The target is a response regulator from a Bacteroidota bacterium, or possibly one domain of it. Its site is a largely helical surface with adjoining loops, and the binder is an antibody Fv.

Target sequence: MKIMIVDDNAGMREMIRDIACRTSDEVVECSDGGTAVTEFGRFRPDTVLMDIEMKGMDGFTAAGHITNIDPAARIIFVTSHNTSAFRTKAKLLHVTGFVCKDRLSDLLTLLERTPSSTPSSEEERS

Starting design: VH: QVQLQESGPGLVEPSGTLSLTCAVSGGSMSLFFAYTWVRQTPGTGLEWIGEITLSGKANYNPSLKSRVTISVDKSKNQFSLKLSSVIAADTAAYYCARGYLRTKRIKYWGQGTLVTVSS VL: DIQMTQSPSSLSASVGDRVSITCRASQNINNELNWYQQKPGKAPKLLINAASRLDSGVPSRVSGSGSGTDFTLTISSLQSEDFATYYCQQIYSNSLTFGQGTKVEIK

Folding the sequences together gives this model.
Amino acid sequence: MKIMIVDDNAGMREMIRDIACRTSDEVVECSDGGTAVTEFGRFRPDTVLMDIEMKGMDGFTAAGHITNIDPAARIIFVTSHNTSAFRTKAKLLHVTGFVCKDRLSDLLTLLERTPSSTPSSEEERS
Amino acid sequence: QVQLQESGPGLVEPSGTLSLTCAVSGGSMSLFFAYTWVRQTPGTGLEWIGEITLSGKANYNPSLKSRVTISVDKSKNQFSLKLSSVIAADTAAYYCARGYLRTKRIKYWGQGTLVTVSS
Amino acid sequence: DIQMTQSPSSLSASVGDRVSITCRASQNINNELNWYQQKPGKAPKLLINAASRLDSGVPSRVSGSGSGTDFTLTISSLQSEDFATYYCQQIYSNSLTFGQGTKVEIK
């Protein structure tokens, strides 16, 4: 699976990668929204894991740009703040999901519904 | 800060059972991790014994599988190792560790504890 | 079962030297290999995940490369704190086999 992780905190990107990604996944990490928009067109990820609160371009703005590039893009917000305003704005963008950083287990459920772009080697493990 | 600490008897009689517990502090156990046992001798280096997840799924080194059981107790924030029918070759330093289940990064380790199988 | 063979078993080098340690898998393991450093009396420390992913806090003079069956750990400019034993570990199967280790001694 091809996964893009966007968060301006390197430690948080590392944790999200370790929780959400397999060693067989192709992963691109971005530290800001502007880079995420640029890399989306080149990488064409199956799923984007997007922080909301970032310096420069925030996650809502970046998701809007990505959705303009690909209206079928699968975007999951991963944020420290679970406010009704954020959830409402996420729904308006028709993103795939919204996950709080204190409940990262919810990512596993959302990621299991993503189509694989290549056969996974994990099927060979007993 | 997550910390792991091994405990248990440092001396085990031949044919007996080696029994160790790893206490996890500074964070709760979760489904994201594999809780791991590794042992080491100067002659054999590091040897992976096995791992367990909170779902109860365990994987063991095939050479030890008939003698090893790893268990987890979330309510005590602990996991354990039992190795039965021990022999002198089971004398080693035993480490508990926590790795990420998906990436297999084993980042957090205990200090290790020496267990001697005395004749 | 997947066997991991490290070479050399030991080496001696001076501060500032470039050193390389190799690890060979008995079958194709893609990029699914970790590297660890262990100093005397200490637990292993993860250096590299998935052949080339440097762990946080590891100095940039440490790097990993390779795929398939042949992997290399390189220290571009050896420092006194790099005296240790280095282990590779395959993470491809559900039995996570270590190599036998390479001892790096500083002259």

Every structure and binding effect described here is a computed estimate that no experiment has tested. Numbering runs sequentially along each chain, rather than by an antibody scheme. Binder residues are marked heavy or light, and all others belong to the target.

At the start, the heavy chain's CDR-H3 loop lies along the stretch from Glu14 to Arg22, with heavy Tyr100, Thr103 and Arg105 gathered around the target's Asp18. Heavy Phe32 rests against Ile19, Ser105 and Leu108. Each trial mutates the incumbent, the best design so far, and is compared with it.

What does heavy Tyr100 to Phe, in CDR-H3, do to the starting design? It ranks worse and is dropped. Tyrosine lies against Asp18, whereas the phenylalanine variant has no reliable modeled placement, so the contacts cannot explain the cost of removing the hydroxyl.

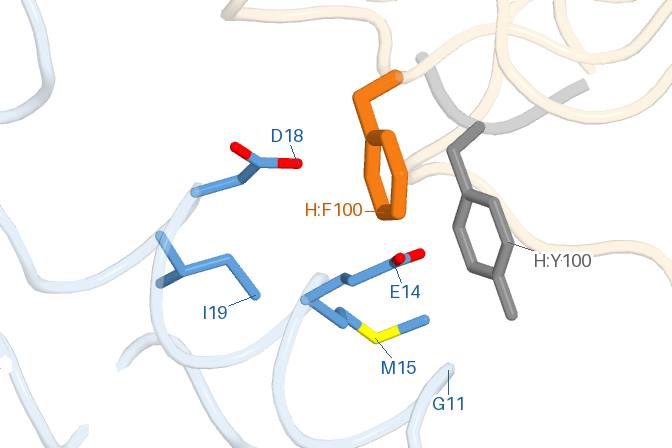
Heavy Tyr100 to Phe, with the old side chain gray, the new one orange, and target residues including Met15, Asp18 and Ile19 blue. Each close-up shows one of several predicted models, with close polar atoms joined by dashes; the text follows the consensus of the predictions, so the two can differ.

How does heavy Lys57 to Thr, in CDR-H2, fare? It ranks about the same, and the incumbent stays. Neither side chain keeps a lasting contact with the target, which may be why the lost length and charge matter little.

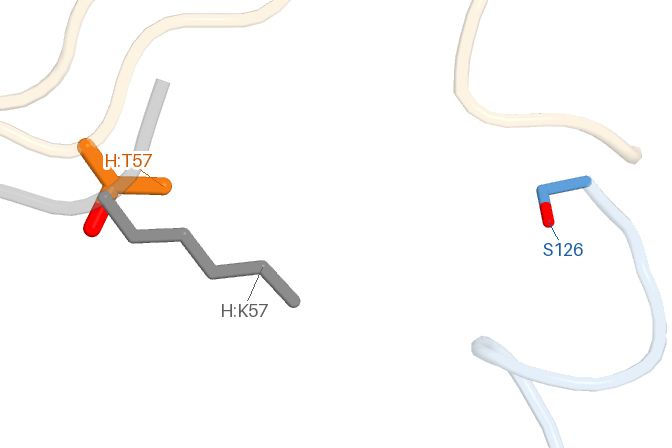
Heavy Lys57 to Thr, shown with target Ser126.

What follows from heavy Thr103 to Asn, in CDR-H3? The design ranks far better and becomes the incumbent. Threonine both presses against Asp18 and hydrogen-bonds to it, while asparagine keeps just the hydrogen bond. The binder also shifts: heavy Tyr100 reaches Ile19, heavy Arg102 leaves Cys21, and heavy Arg105 no longer packs against Glu14. The longer amide side chain may satisfy Asp18 from a position that seats the whole loop more favorably.

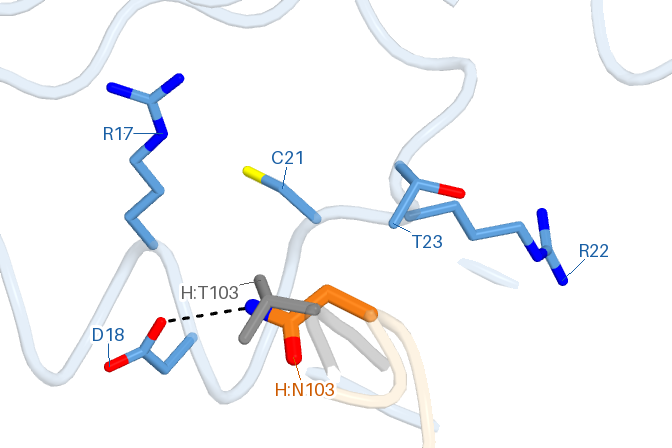
Heavy Thr103 to Asn, with target Arg17, Asp18, Cys21, Arg22 and Thr23.

Where does heavy Arg102 to Tyr, next door in the loop, rank? It ranks worse, so arginine stays. Both residues lie against Ala20, Arg22 and Leu108, but tyrosine trades the hydrogen bond to the Ala20 backbone for packing and a backbone hydrogen bond at Arg113. Heavy Phe32 gains contact with Leu108, and light Asn31 loses its bond to the Thr23 backbone. The losses seem to outweigh any relief from removing a positive charge beside Arg22.

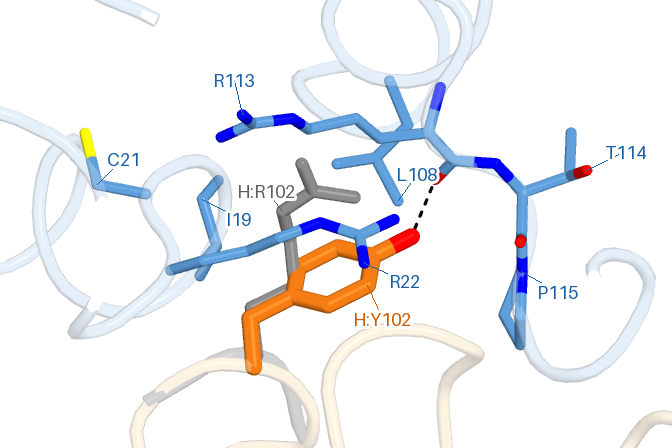
Heavy Arg102 to Tyr, among target residues including Arg22, Leu108 and Arg113.

What comes of heavy Tyr100 to Asn? This mutation ranks far worse and is discarded. The incumbent's ring covers Asp18 and Ile19, and a small polar amide is probably a poor substitute, although the variant's placement is too uncertain to show its contacts.

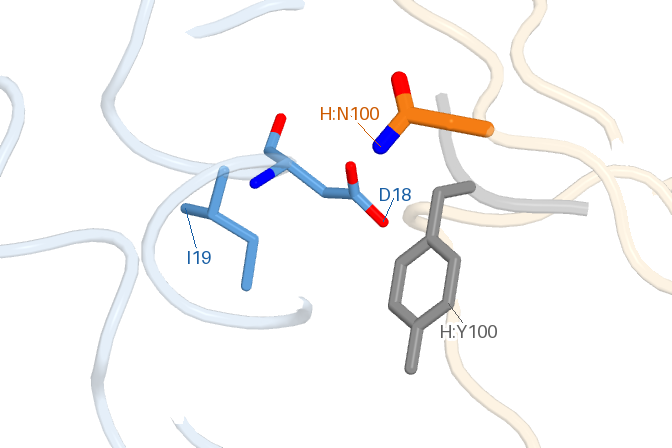
Heavy Tyr100 to Asn, beside target Asp18 and Ile19.

And heavy Tyr100 to Arg? It too ranks far worse, leaving the incumbent in place. Arginine stays against Asp18 and forms a salt bridge with it, but gives up Ile19. Light Arg53 loses its own bridge to Asp18, while heavy Asn103 gains a bond to that residue's backbone and light Asp55 no longer sits near the like-charged Glu14. The new ion pair may merely replace an existing one, at the price of hydrophobic contact.

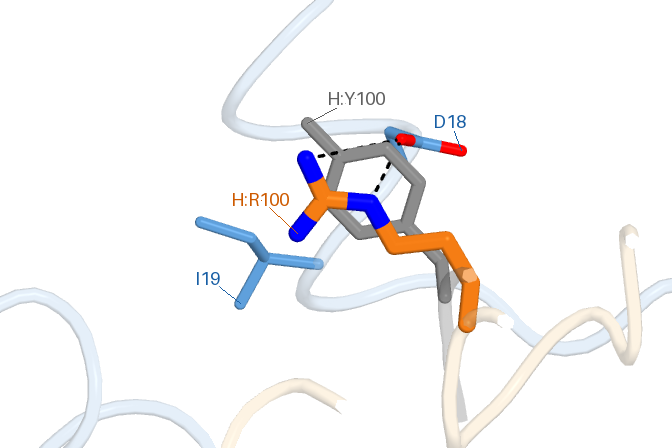
Heavy Tyr100 to Arg, beside target Asp18 and Ile19.

How does the design respond to heavy Asn103 to His? It ranks far worse, and asparagine is retained. Asparagine hydrogen-bonds to Asp18, but no dependable arrangement emerges with histidine. Its ring may be too bulky here, though there are no contacts to confirm that.

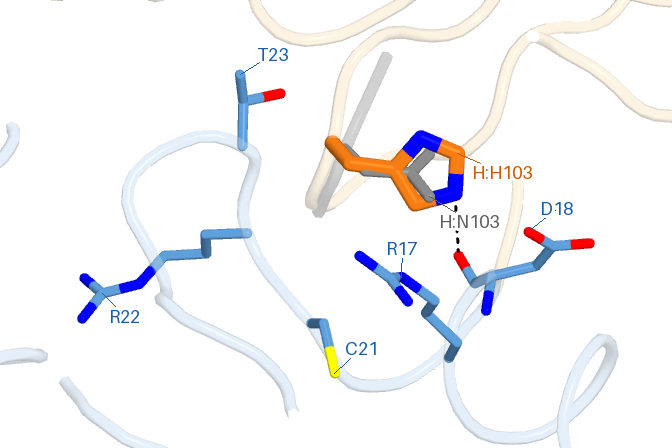
Heavy Asn103 to His, with target Arg17, Asp18, Cys21, Arg22 and Thr23.

What is the effect of heavy Arg102 to Val? The variant ranks worse and is set aside. Valine nestles against Ile19, Ala20, Cys21 and Arg22, but lacks arginine's reach to Leu108 and its hydrogen bond to the Ala20 backbone. Heavy Phe32 picks up Leu108, heavy Leu101 meets Pro115, and light Asp55 parts from Glu14. As with tyrosine, added packing apparently cannot replace what arginine supplies.

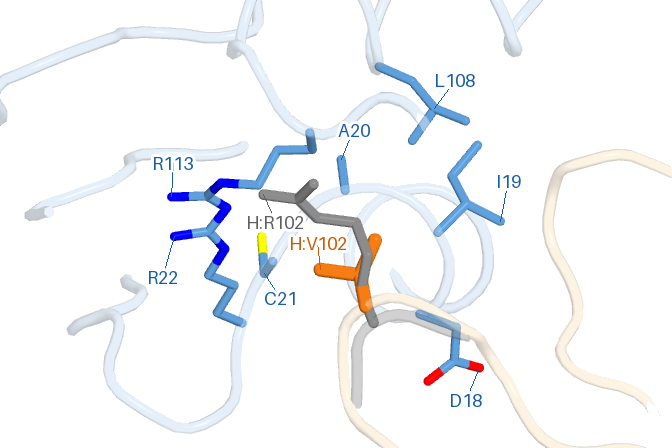
Heavy Arg102 to Val, among target residues including Ile19, Ala20, Cys21 and Arg22.

What happens with light Tyr92 to Phe, in CDR-L3? The ranking is essentially unchanged, and tyrosine stays. Tyrosine leans on Arg125 while phenylalanine holds no consistent contact, suggesting that this interaction contributes little.

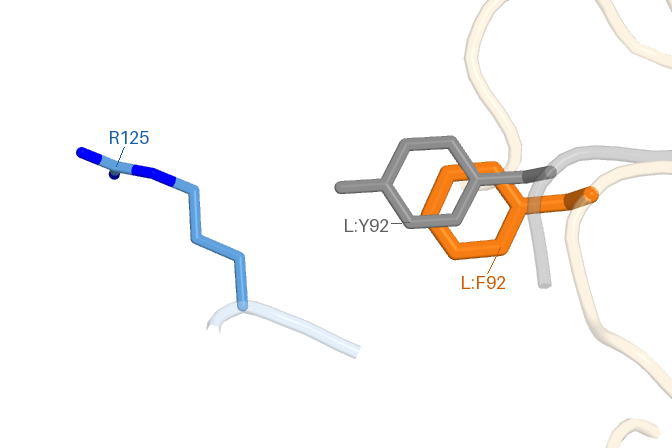
Light Tyr92 to Phe, shown with target Arg125.

How does heavy Tyr100 to Phe fare on the present incumbent? This time it ranks better and is carried forward. The ring keeps Asp18 and Ile19 and adds Met15, whose nonpolar side chain plausibly suits a ring without a hydroxyl. Only heavy Asn103 distinguishes this trial from the first, so the shift that came with it probably lets phenylalanine fit. A mutation's value can depend on its neighbors.

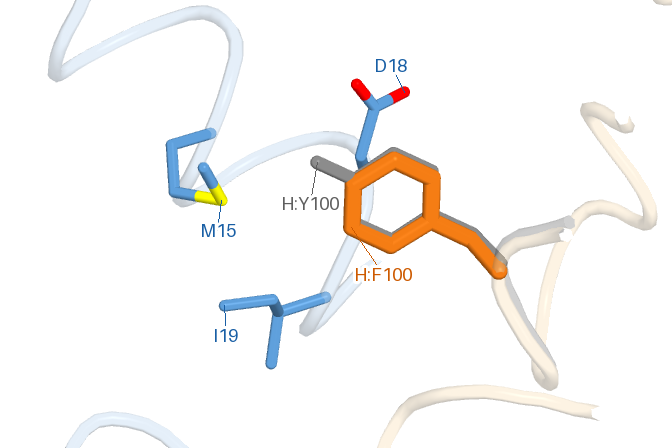
Heavy Tyr100 to Phe, with target Met15, Asp18 and Ile19.

What does heavy Lys57 to Thr do in this background? Again it ranks about level and is not kept. Neither residue engages the target steadily. Light Glu32 loses its salt bridge to Arg125, and light Tyr92 its packing there, at no evident cost.

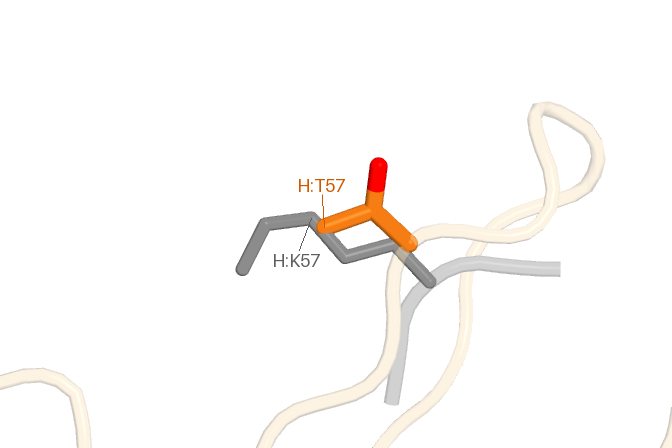
Heavy Lys57 to Thr, with no target residue near enough to draw.

Where does heavy Ser55 to Lys, also in CDR-H2, leave the design? It ranks worse, so serine remains. Neither side chain has a stable target partner. Light Glu32 and light Tyr92 let go of Arg125, but they did so harmlessly in the previous trial, so the contacts leave this result unexplained.

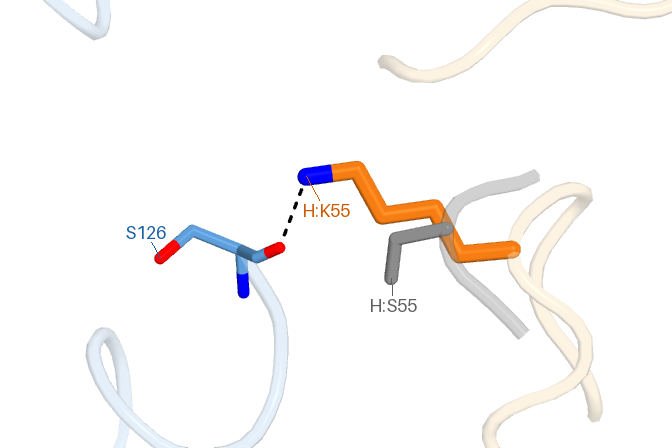
Heavy Ser55 to Lys, shown with target Ser126.

What results from heavy Ser30 to Asp, in CDR-H1? Ranking better, this variant becomes the incumbent. Serine has no persistent contact, and aspartate only grazes Ser105, but neighboring heavy Leu31 now settles against that residue. The benefit may be indirect, arising from how the loop sits.

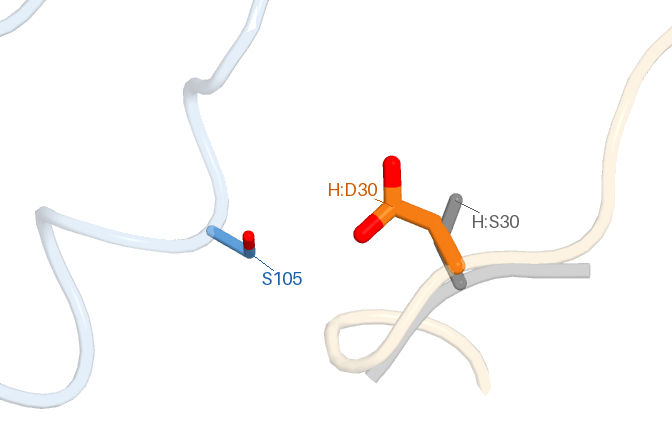
Heavy Ser30 to Asp, near target Ser105.

How does light Asn94 to His, in CDR-L3, compare? It ranks about the same, and the incumbent stands. Asparagine rests on Ser126, whereas histidine lies against Glu122 and hydrogen-bonds to its backbone, seemingly an even exchange.

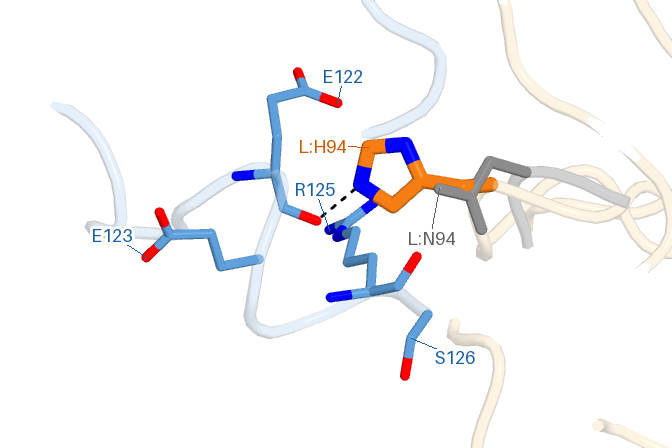
Light Asn94 to His, with target Glu122, Glu123, Arg125 and Ser126.

The best design overall carries heavy Ser30 to Asp, heavy Tyr100 to Phe and heavy Thr103 to Asn. It ranks far better than the start, and its interface is predicted with confidence.

Final design: VH: QVQLQESGPGLVEPSGTLSLTCAVSGGSMDLFFAYTWVRQTPGTGLEWIGEITLSGKANYNPSLKSRVTISVDKSKNQFSLKLSSVIAADTAAYYCARGFLRNKRIKYWGQGTLVTVSS VL: DIQMTQSPSSLSASVGDRVSITCRASQNINNELNWYQQKPGKAPKLLINAASRLDSGVPSRVSGSGSGTDFTLTISSLQSEDFATYYCQQIYSNSLTFGQGTKVEIK

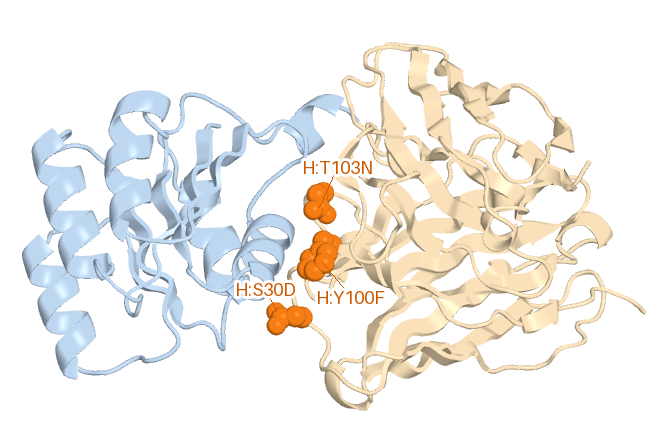
The whole final complex, with the target pale blue, the binder pale orange and the mutated side chains as orange spheres.

For this target, the predictions favor an interface centered on Asp18 and its nonpolar neighbors. Heavy Asn103 supplies a compact hydrogen-bonding amide, and with it in place, heavy Phe100 lays a nonpolar ring across Met15, Asp18 and Ile19. Heavy Arg102 offers a long, charged hydrogen-bond donor, which in the final model reaches Glu112 and the backbones of Ala20 and Leu108. At the edge, heavy Asp30 is favored, with heavy Leu31 against Ser105. Packing by heavy Phe32 and salt bridges to Asp18 from heavy Arg105 and light Arg53 also feature, though no trial mutates them.

The predictions disfavor asparagine or arginine at heavy 100, tyrosine or valine at heavy 102, histidine at heavy 103 and lysine at heavy 55. The mutations tried at heavy 57, light 92 and light 94 make little difference, so predicted binding appears to depend most on how CDR-H3 fits around Asp18.